Biochemist: The target is glutathione peroxidase from Digenea.

Target sequence: MKHGSELLLTLALCLTPAMILSCTHTASKQRTIYDFVANDIDGNPVNLSRYQGKVCIIVNQLFNQHVADGFCVLAFPSNQFFNQEPGTNKQIKQHVTSMYNVTFDLFEKIDVNGRNAHPLYEFLKSEKYGFFLTSRIETNFVKFLIDRSGKPYGRYSILTSPMMMLNDIQYLLNQ

Starting binder: MGINDFSDEQFELRFLDFYVFLSDVIEDGEKSREEVLAFLRALIRENPDNPRAQEFLQRLVKKFSQ

Here is the predicted structure of the unmutated complex.
Amino acid sequence: MKHGSELLLTLALCLTPAMILSCTHTASKQRTIYDFVANDIDGNPVNLSRYQGKVCIIVNQLFNQHVADGFCVLAFPSNQFFNQEPGTNKQIKQHVTSMYNVTFDLFEKIDVNGRNAHPLYEFLKSEKYGFFLTSRIETNFVKFLIDRSGKPYGRYSILTSPMMMLNDIQYLLNQ
Amino acid sequence: MGINDFSDEQFELRFLDFYVFLSDVIEDGEKSREEVLAFLRALIRENPDNPRAQEFLQRLVKKFSQ
């Protein structure tokens, strides 16, 4: 019986370099928002990997936030909350174009809770729990802060201190 | 946008959202009504200098105390 290190080297020598690299890399990979595609407000698919290197906020409402270089807001309207975004995507787009100083990228209206929730939101909820260690989105204006590598950093409710979220944004922008 | 940035209309709409959320957590058996009340009271203690949060949370306590 060979030593464990000799057995590992023997197996490595029997495998192609690509198979060895695939085995080691597959075991270490962690999902990010860059693994997802979402439709913009016009229905065009957008690969979220386009946001690499940027600090992002993902929010289930129209949301203007003052931005600095390297910062983005991705707005996903939802009709799962009281009196919010009942219109068609076209009506939502018309409303947004009438707003002064729009600072967000607008996506198609989606579900964030329930059986038909968008896969991006299933991912975000699985990474960052809300109240009572439940994943459910409790209201409009729940925000997910995403670091420059596409990893969820924080989740913020309507009760979260604006200063805490601002401090976290500034921390991530300085990374 | 947080609770201090809301118009009175937005405040009431988000109150209804939160009320339905807590009601569903109880109805689905995830938490008891007593657990929800204890959590709301903890949030009240954690937000001592925020009158809008105080109003919001105290109204929820009242709703779940009935």
């Amino acid at each position: 019986m060979k030593h464990g290190s000799e057995l590992l080297l023997t197996l490595a020598l029997c495998l192609t370099p690509a198979m060895i690299l695939s085995c080691t890399h597959t075991a270490s990979k962690q999902r990010t928002i860059y693994d997802f595609v979402a439709n913009d407000i016009d229905g065009n698919p957008v690969n979220l990997s386009r946001y690499q290197g940027k600090v992002c906020i993902i929010v289930n409402q129209l949301f203007n936030q003052h931005v600095a270089d390297g910062f983005c807001v991705l707005a996903f309207p939802s009709n799962q909350f009281f009196n919010q975004e009942p219109g068609t995507n076209k009506q939502i787009k018309q409303h947004v174009t009438s707003m002064y100083n729009v600072t967000f990228d607008l996506f198609e209206k989606i579900d964030v809770n329930g059986r038909n929730a968008h896969p991006l939101y299933e991912f975000l909820k699985s990474e960052k729990y809300g109240f009572f260690l439940t994943s459910r989105i409790e209201t409009n204006f729940v925000k997910f802060l995403i670091d420059r590598s596409g990893k969820p950093y924080g989740r913020y409710s309507i009760l979260t201190s604006p200063m805490m979220m601002l401090n976290d944004i500034q921390y991530l922008l300085n990374q | 946008m947080g609770i201090n940035d809301f118009s009175d209309e937005q405040f009431e709409l988000r109150f209804l959202d939160f009320y339905v959320f807590l009601s569903d957590v109880i109805e689905d058996g995830e938490k008891s009504r007593e657990e929800v009340l204890a959590f709301l009271r903890a949030l009240i203690r954690e937000n001592p200098d925020n009158p809008r949060a105080q109003e919001f949370l105290q109204r929820l306590v009242k709703k779940f105390s009935q």

Structural biologist: Every structure and binding outcome here is predicted by a model, not measured experimentally.

Biochemist: Does D17F, in the binder's first helix, leave binding unchanged?

Structural biologist: No, predicted binding drops sharply. D17 rests against target F81 and T139 and hydrogen-bonds to the backbone of F82. Phenylalanine is bulkier and cannot make that bond, which may be why the mutant has no reliable pose.

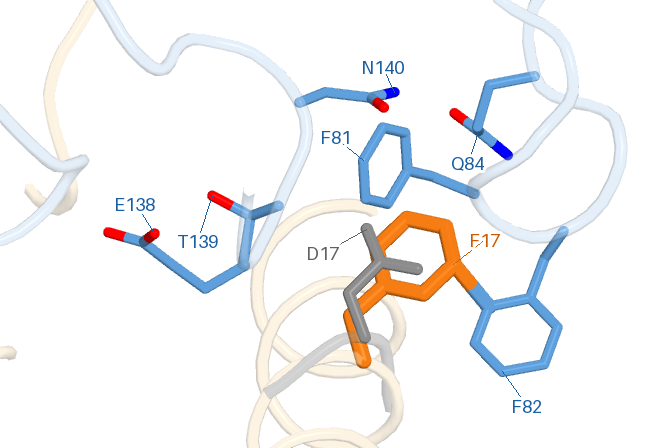
D17F near target F81, F82 and T139, with the old side chain gray, the new one orange and target residues blue. Throughout, dashed lines are the polar contacts of just the one model drawn; the description keeps to bonds found in a majority of the models.

Biochemist: What's the binding verdict on L16K with F39D?

Structural biologist: Indifferent: no real predicted change. In helix 1, K16 touches target F82 as leucine does, plausibly through its hydrocarbon stem. In helix 2, F39 contacts target F131 and F132, while aspartate reaches only F132. Binder R14 and D17 also lose their hydrogen bonds to the target's F82 backbone, though other packing appears.

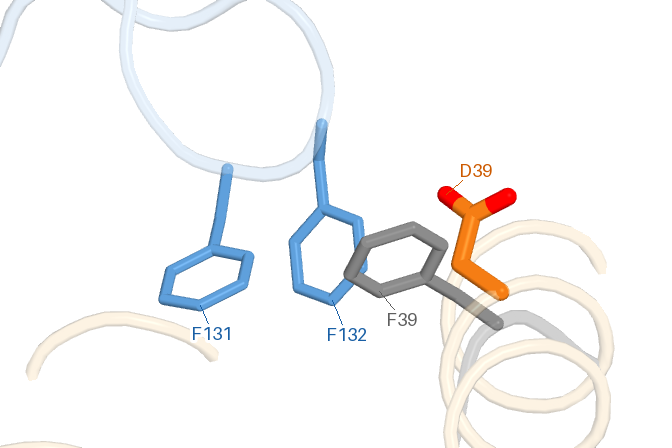
F39D beside target F131 and F132.

Biochemist: Would F39M alone make the binder better?

Structural biologist: Probably not; it looks unchanged. Methionine also keeps target F132 and gives up F131, while binder Q10 gains a hydrogen bond to target Q84. Position 39 apparently doesn't need an aromatic ring.

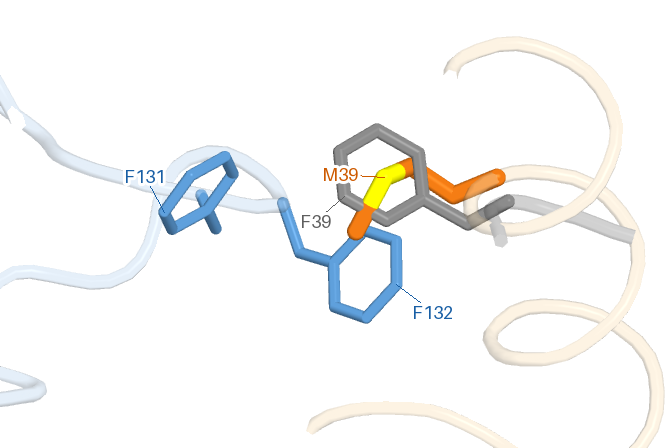
F39M beside target F131 and F132.

Biochemist: Does I3K with L16V reduce affinity?

Structural biologist: Yes, it greatly reduces predicted affinity, and no convincing complex emerges. I3, in the binder's opening loop, pairs its backbone with target I158 and leans on L159, a greasy spot for a charged lysine. Valine is shorter than L16, which touches target F82, and less suited to a helix. Either could be responsible.

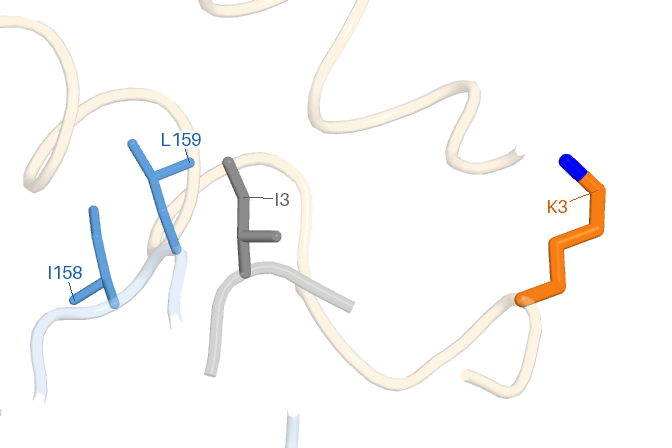
I3K near target I158 and L159, with the mutant laid onto the earlier design's pose.

Biochemist: Does the I3M, E9A mutant gain or lose affinity relative to the parent sequence?

Structural biologist: Neither, by prediction. M3 loses the backbone bond but lies against target I158 and L159, so hydrophobic packing may compensate. E9, in helix 1, only grazes target N83, leaving alanine little to lose.

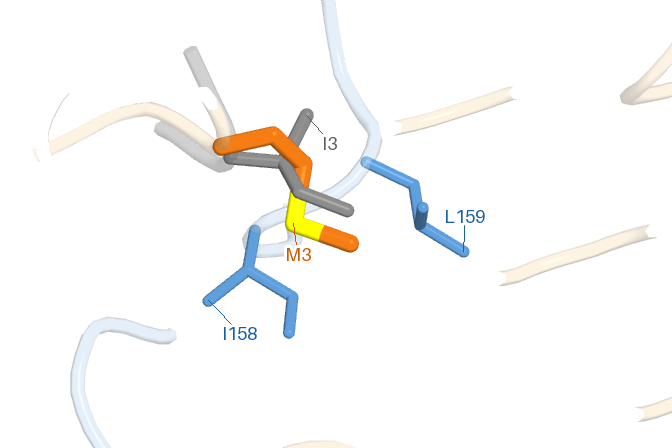
I3M beside target I158 and L159.

Biochemist: Would G2T with A53M be expected to raise or lower binding?

Structural biologist: Neither, most likely. G2 just brushes target I158, whereas threonine reaches P162. In helix 3, methionine turns alanine's glancing contact with target L159 into real packing. Binder F21 loses target T134, however, and the added contacts bring no net benefit.

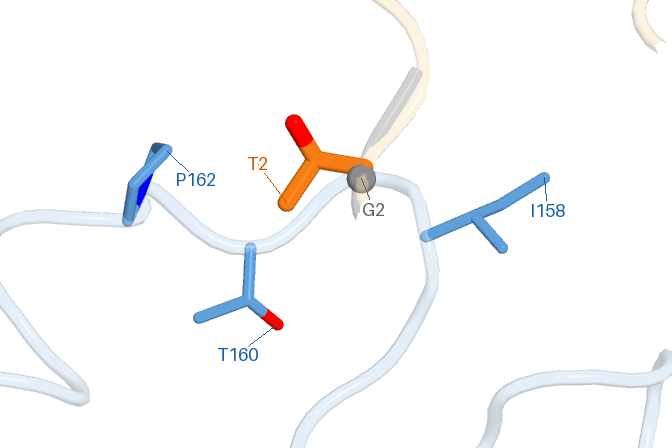
G2T near target I158, T160 and P162.

Biochemist: Do F6N and F18Y leave binding unchanged?

Structural biologist: No, predicted binding goes down, with no dependable pose. F6, in the opening loop, sits against target F141 and I158, where a small polar asparagine would fit poorly. F18, in helix 1, touches target F131, E138, T139 and L159; tyrosine keeps its ring and adds a hydroxyl. This mutant can't separate their effects.

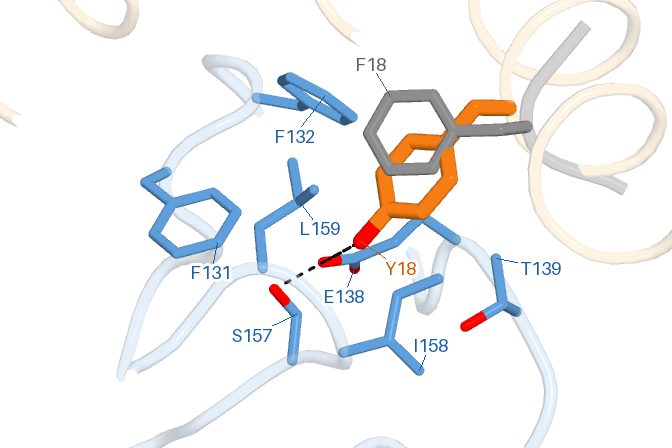
F18Y among target F131, F132, E138, T139 and L159.

Biochemist: What's the verdict on E30H?

Structural biologist: Unfavorable: much weaker predicted binding. E30, in the loop after helix 1, forms a salt bridge with target R136. Histidine has no negative charge to offer, and the model can't place the mutant confidently, suggesting that this charge pair matters.

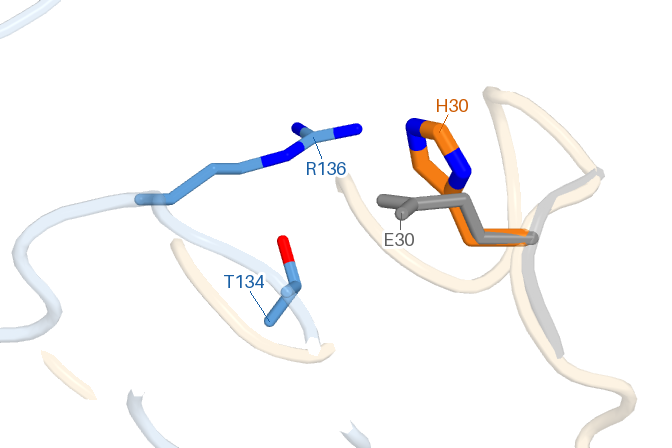
E30H near target T134 and R136, with the mutant laid onto the earlier design's pose.

Biochemist: Would V25Q with K31Y make the binder better?

Structural biologist: Probably not; it looks far worse, and its placement is uncertain. V25, in helix 1, touches target R136, and K31, in the following loop, lies against F132. Glutamine makes a hydrophobic contact polar, while tyrosine swaps a flexible chain for a bulky ring. Either might disturb the fit.

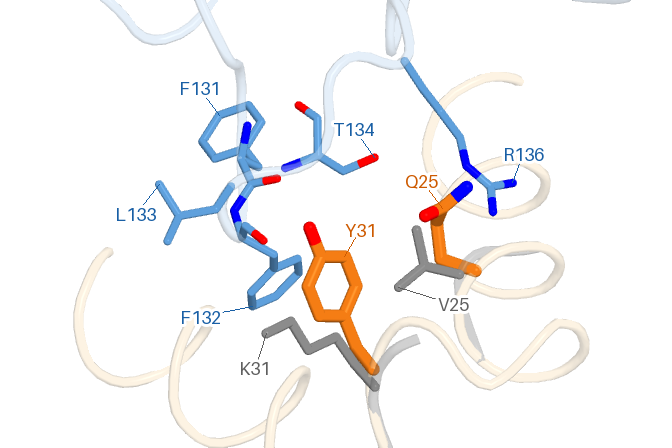
V25Q and K31Y near target F132, T134 and R136, with the mutant laid onto the earlier design's pose.

Biochemist: Does G2T with V25L reduce affinity?

Structural biologist: No, it raises predicted affinity, and this becomes the parent sequence. T2 again reaches target P162. Position 25 trades target R136 for F132 and T134, plausibly because leucine extends farther toward the aromatic ring. G2T gives no gain alongside A53M, which hints at V25L, but neither substitution is isolated.

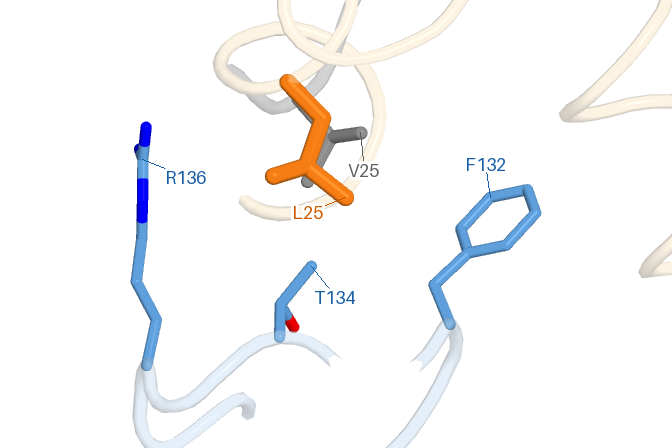
V25L near target F132, T134 and R136.

Biochemist: Does I3V with L25I gain or lose affinity against that new parent sequence?

Structural biologist: It is predicted to lose affinity. V3 keeps the backbone bond to target I158 and the contact with L159. I25 leaves target F132 and T134 for R136, resembling the original valine, so branching near the backbone may suit this site less. Binder L13 also loses target F82 and N83, so the cause isn't settled.

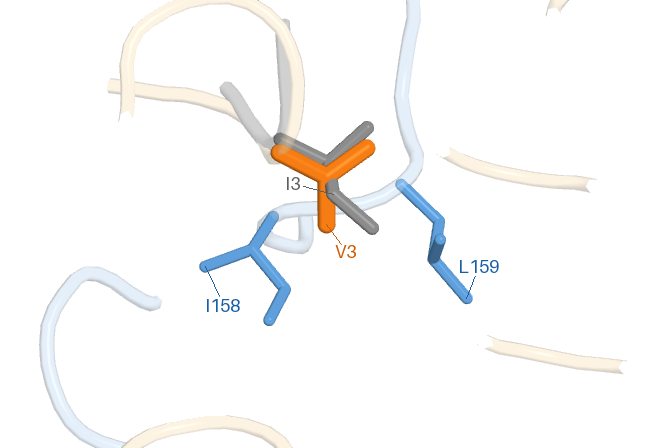
I3V beside target I158 and L159, with the old binder laid onto the new pose.

Biochemist: Would F6M with F39N be expected to raise or lower binding?

Structural biologist: Neither; it would likely stay about the same. M6 keeps target I158 but loses F141, and N39 keeps F132 but loses F131. A flexible hydrophobic residue seems adequate at 6, and 39 again tolerates a polar one.

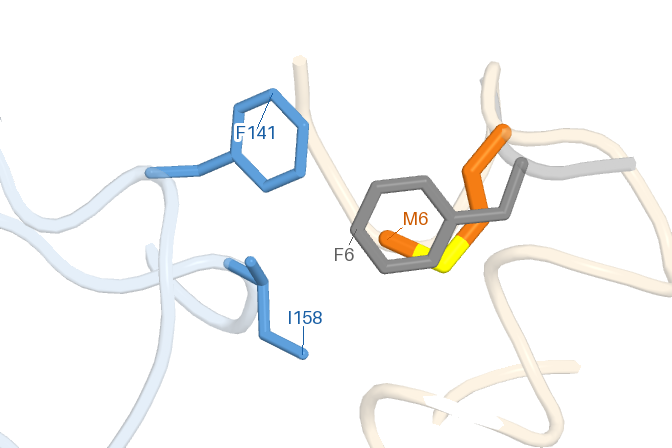
F6M near target F141 and I158.

Biochemist: Do F21V and F56Y leave binding unchanged?

Structural biologist: No, computed binding falls steeply, and no trustworthy pose remains. F21, in helix 1, spans target F131, R136 and E138, a surface valine is probably too small to cover. F56, in helix 3, touches target I158, so tyrosine could put a hydroxyl in hydrophobic surroundings. Their shares of the loss are unknown.

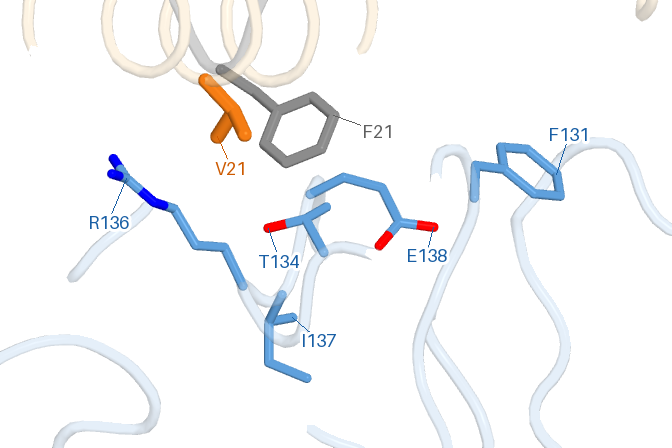
F21V near target F131, R136 and E138.

Biochemist: What's the verdict on R14A with F39D?

Structural biologist: Favorable: much stronger predicted binding, and both carry forward. R14, in helix 1, hydrogen-bonds to the target's F82 backbone and touches F141; alanine only skims N83, T139 and I158. D39 keeps target F132 but not F131. Meanwhile binder D17 gains packing on target F82 and a hydrogen bond to the N83 backbone, and binder M1 reaches target F63. Removing the long arginine may let the helix settle better. Earlier substitutions at 39 look neutral, which points toward R14A without proving it.

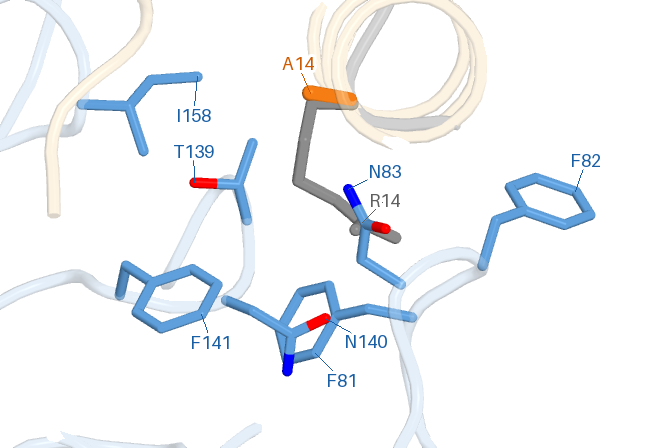
R14A near target F82, N83, T139, F141 and I158.

Biochemist: Would K63E make the binder better?

Structural biologist: Probably not; it looks unchanged. Neither lysine nor glutamate at this helix 3 position makes lasting contact with the target, which likely explains why reversing the charge matters little.

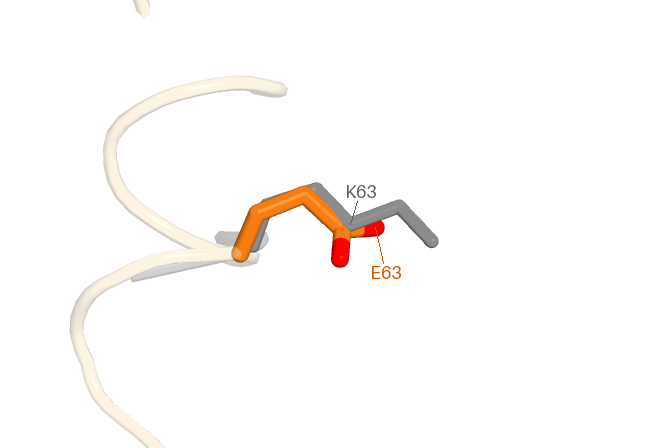
K63E, with no target residue close enough to be drawn.

Biochemist: Does F18Y on its own reduce affinity?

Structural biologist: No, predicted affinity rises, making this the parent sequence. Y18 keeps target E138, T139 and L159, exchanges F131 for F132, and adds I158. Binder E30 gains a hydrogen bond to target T134, and binder D39 picks up F131. Tyrosine may suit this mixed polar and greasy patch, though no hydrogen bond from its hydroxyl is evident. The earlier loss with F6N may therefore reflect the asparagine, or the different parent sequence.

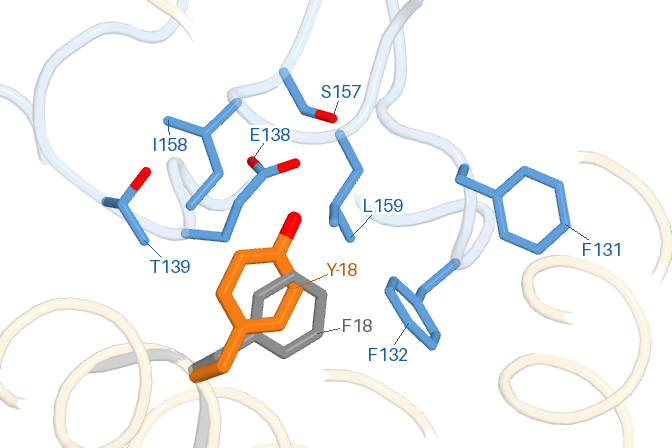
F18Y among target F131, F132, E138, T139, I158 and L159.

Biochemist: Does Y18F with L43M gain or lose affinity?

Structural biologist: It loses affinity in the prediction. M43, in helix 2, touches target F131 and F132 just as leucine does. F18 returns to target F131 and gives up F132, T139 and I158, and the bond from binder E30 to target T134 disappears. That fits a preference for tyrosine, although L43M may contribute.

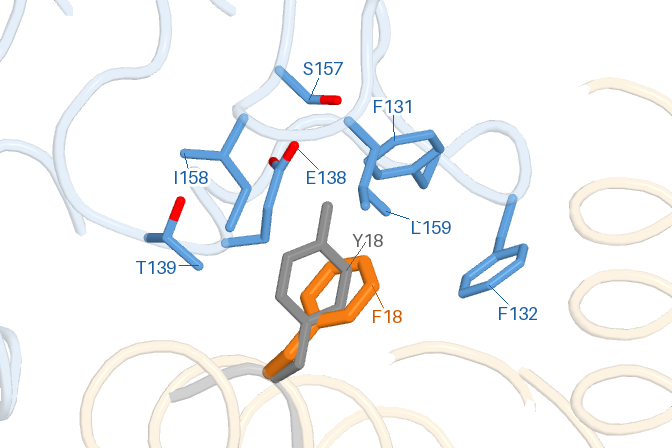
Y18F among target F131, F132, E138, T139, I158 and L159.

Biochemist: Which design comes out best overall?

Structural biologist: The one carrying G2T, R14A, F18Y, V25L and F39D. It has a confidently modelled interface and is predicted to bind far better than the starting binder.

Final binder: MTINDFSDEQFELAFLDYYVFLSDLIEDGEKSREEVLADLRALIRENPDNPRAQEFLQRLVKKFSQ

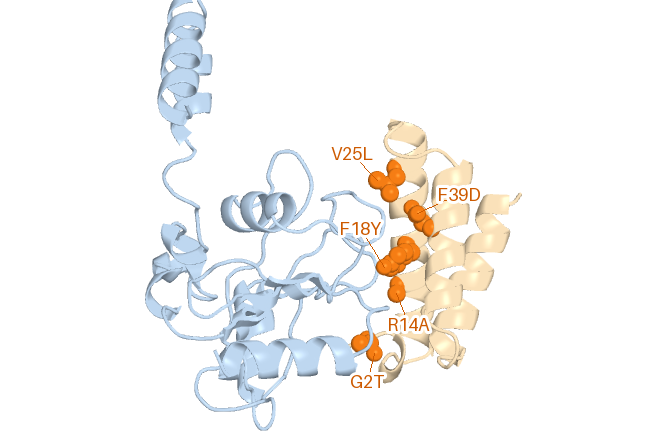
The final complex, with the target pale blue, the binder pale orange and side chains that differ from the start as orange spheres.

Biochemist: What does this target want from a binder?

Structural biologist: The predictions favor a helix laid across the target's loops, with well-placed polar anchors. Binder D17 bonds to the backbone of target F82 and N83, while binder D28 and E30 pair with target R136. Between those anchors, they favor tyrosine at 18 and, less certainly, a large ring at 21 and leucine at 25. Together with binder L22 and L43, these cover the target loop from F131 to T139. Hydrophobic residues at binder positions 3 and 6 suit target F141, I158 and L159, and a small residue appears preferable at 14. Binder positions 39 and 63 are permissive.

The clearest substitutions to avoid are D17F and E30H. Lysine at 3, asparagine at 6, valine at 21 and glutamine or isoleucine at 25 are also suspect, though each appears only alongside another substitution.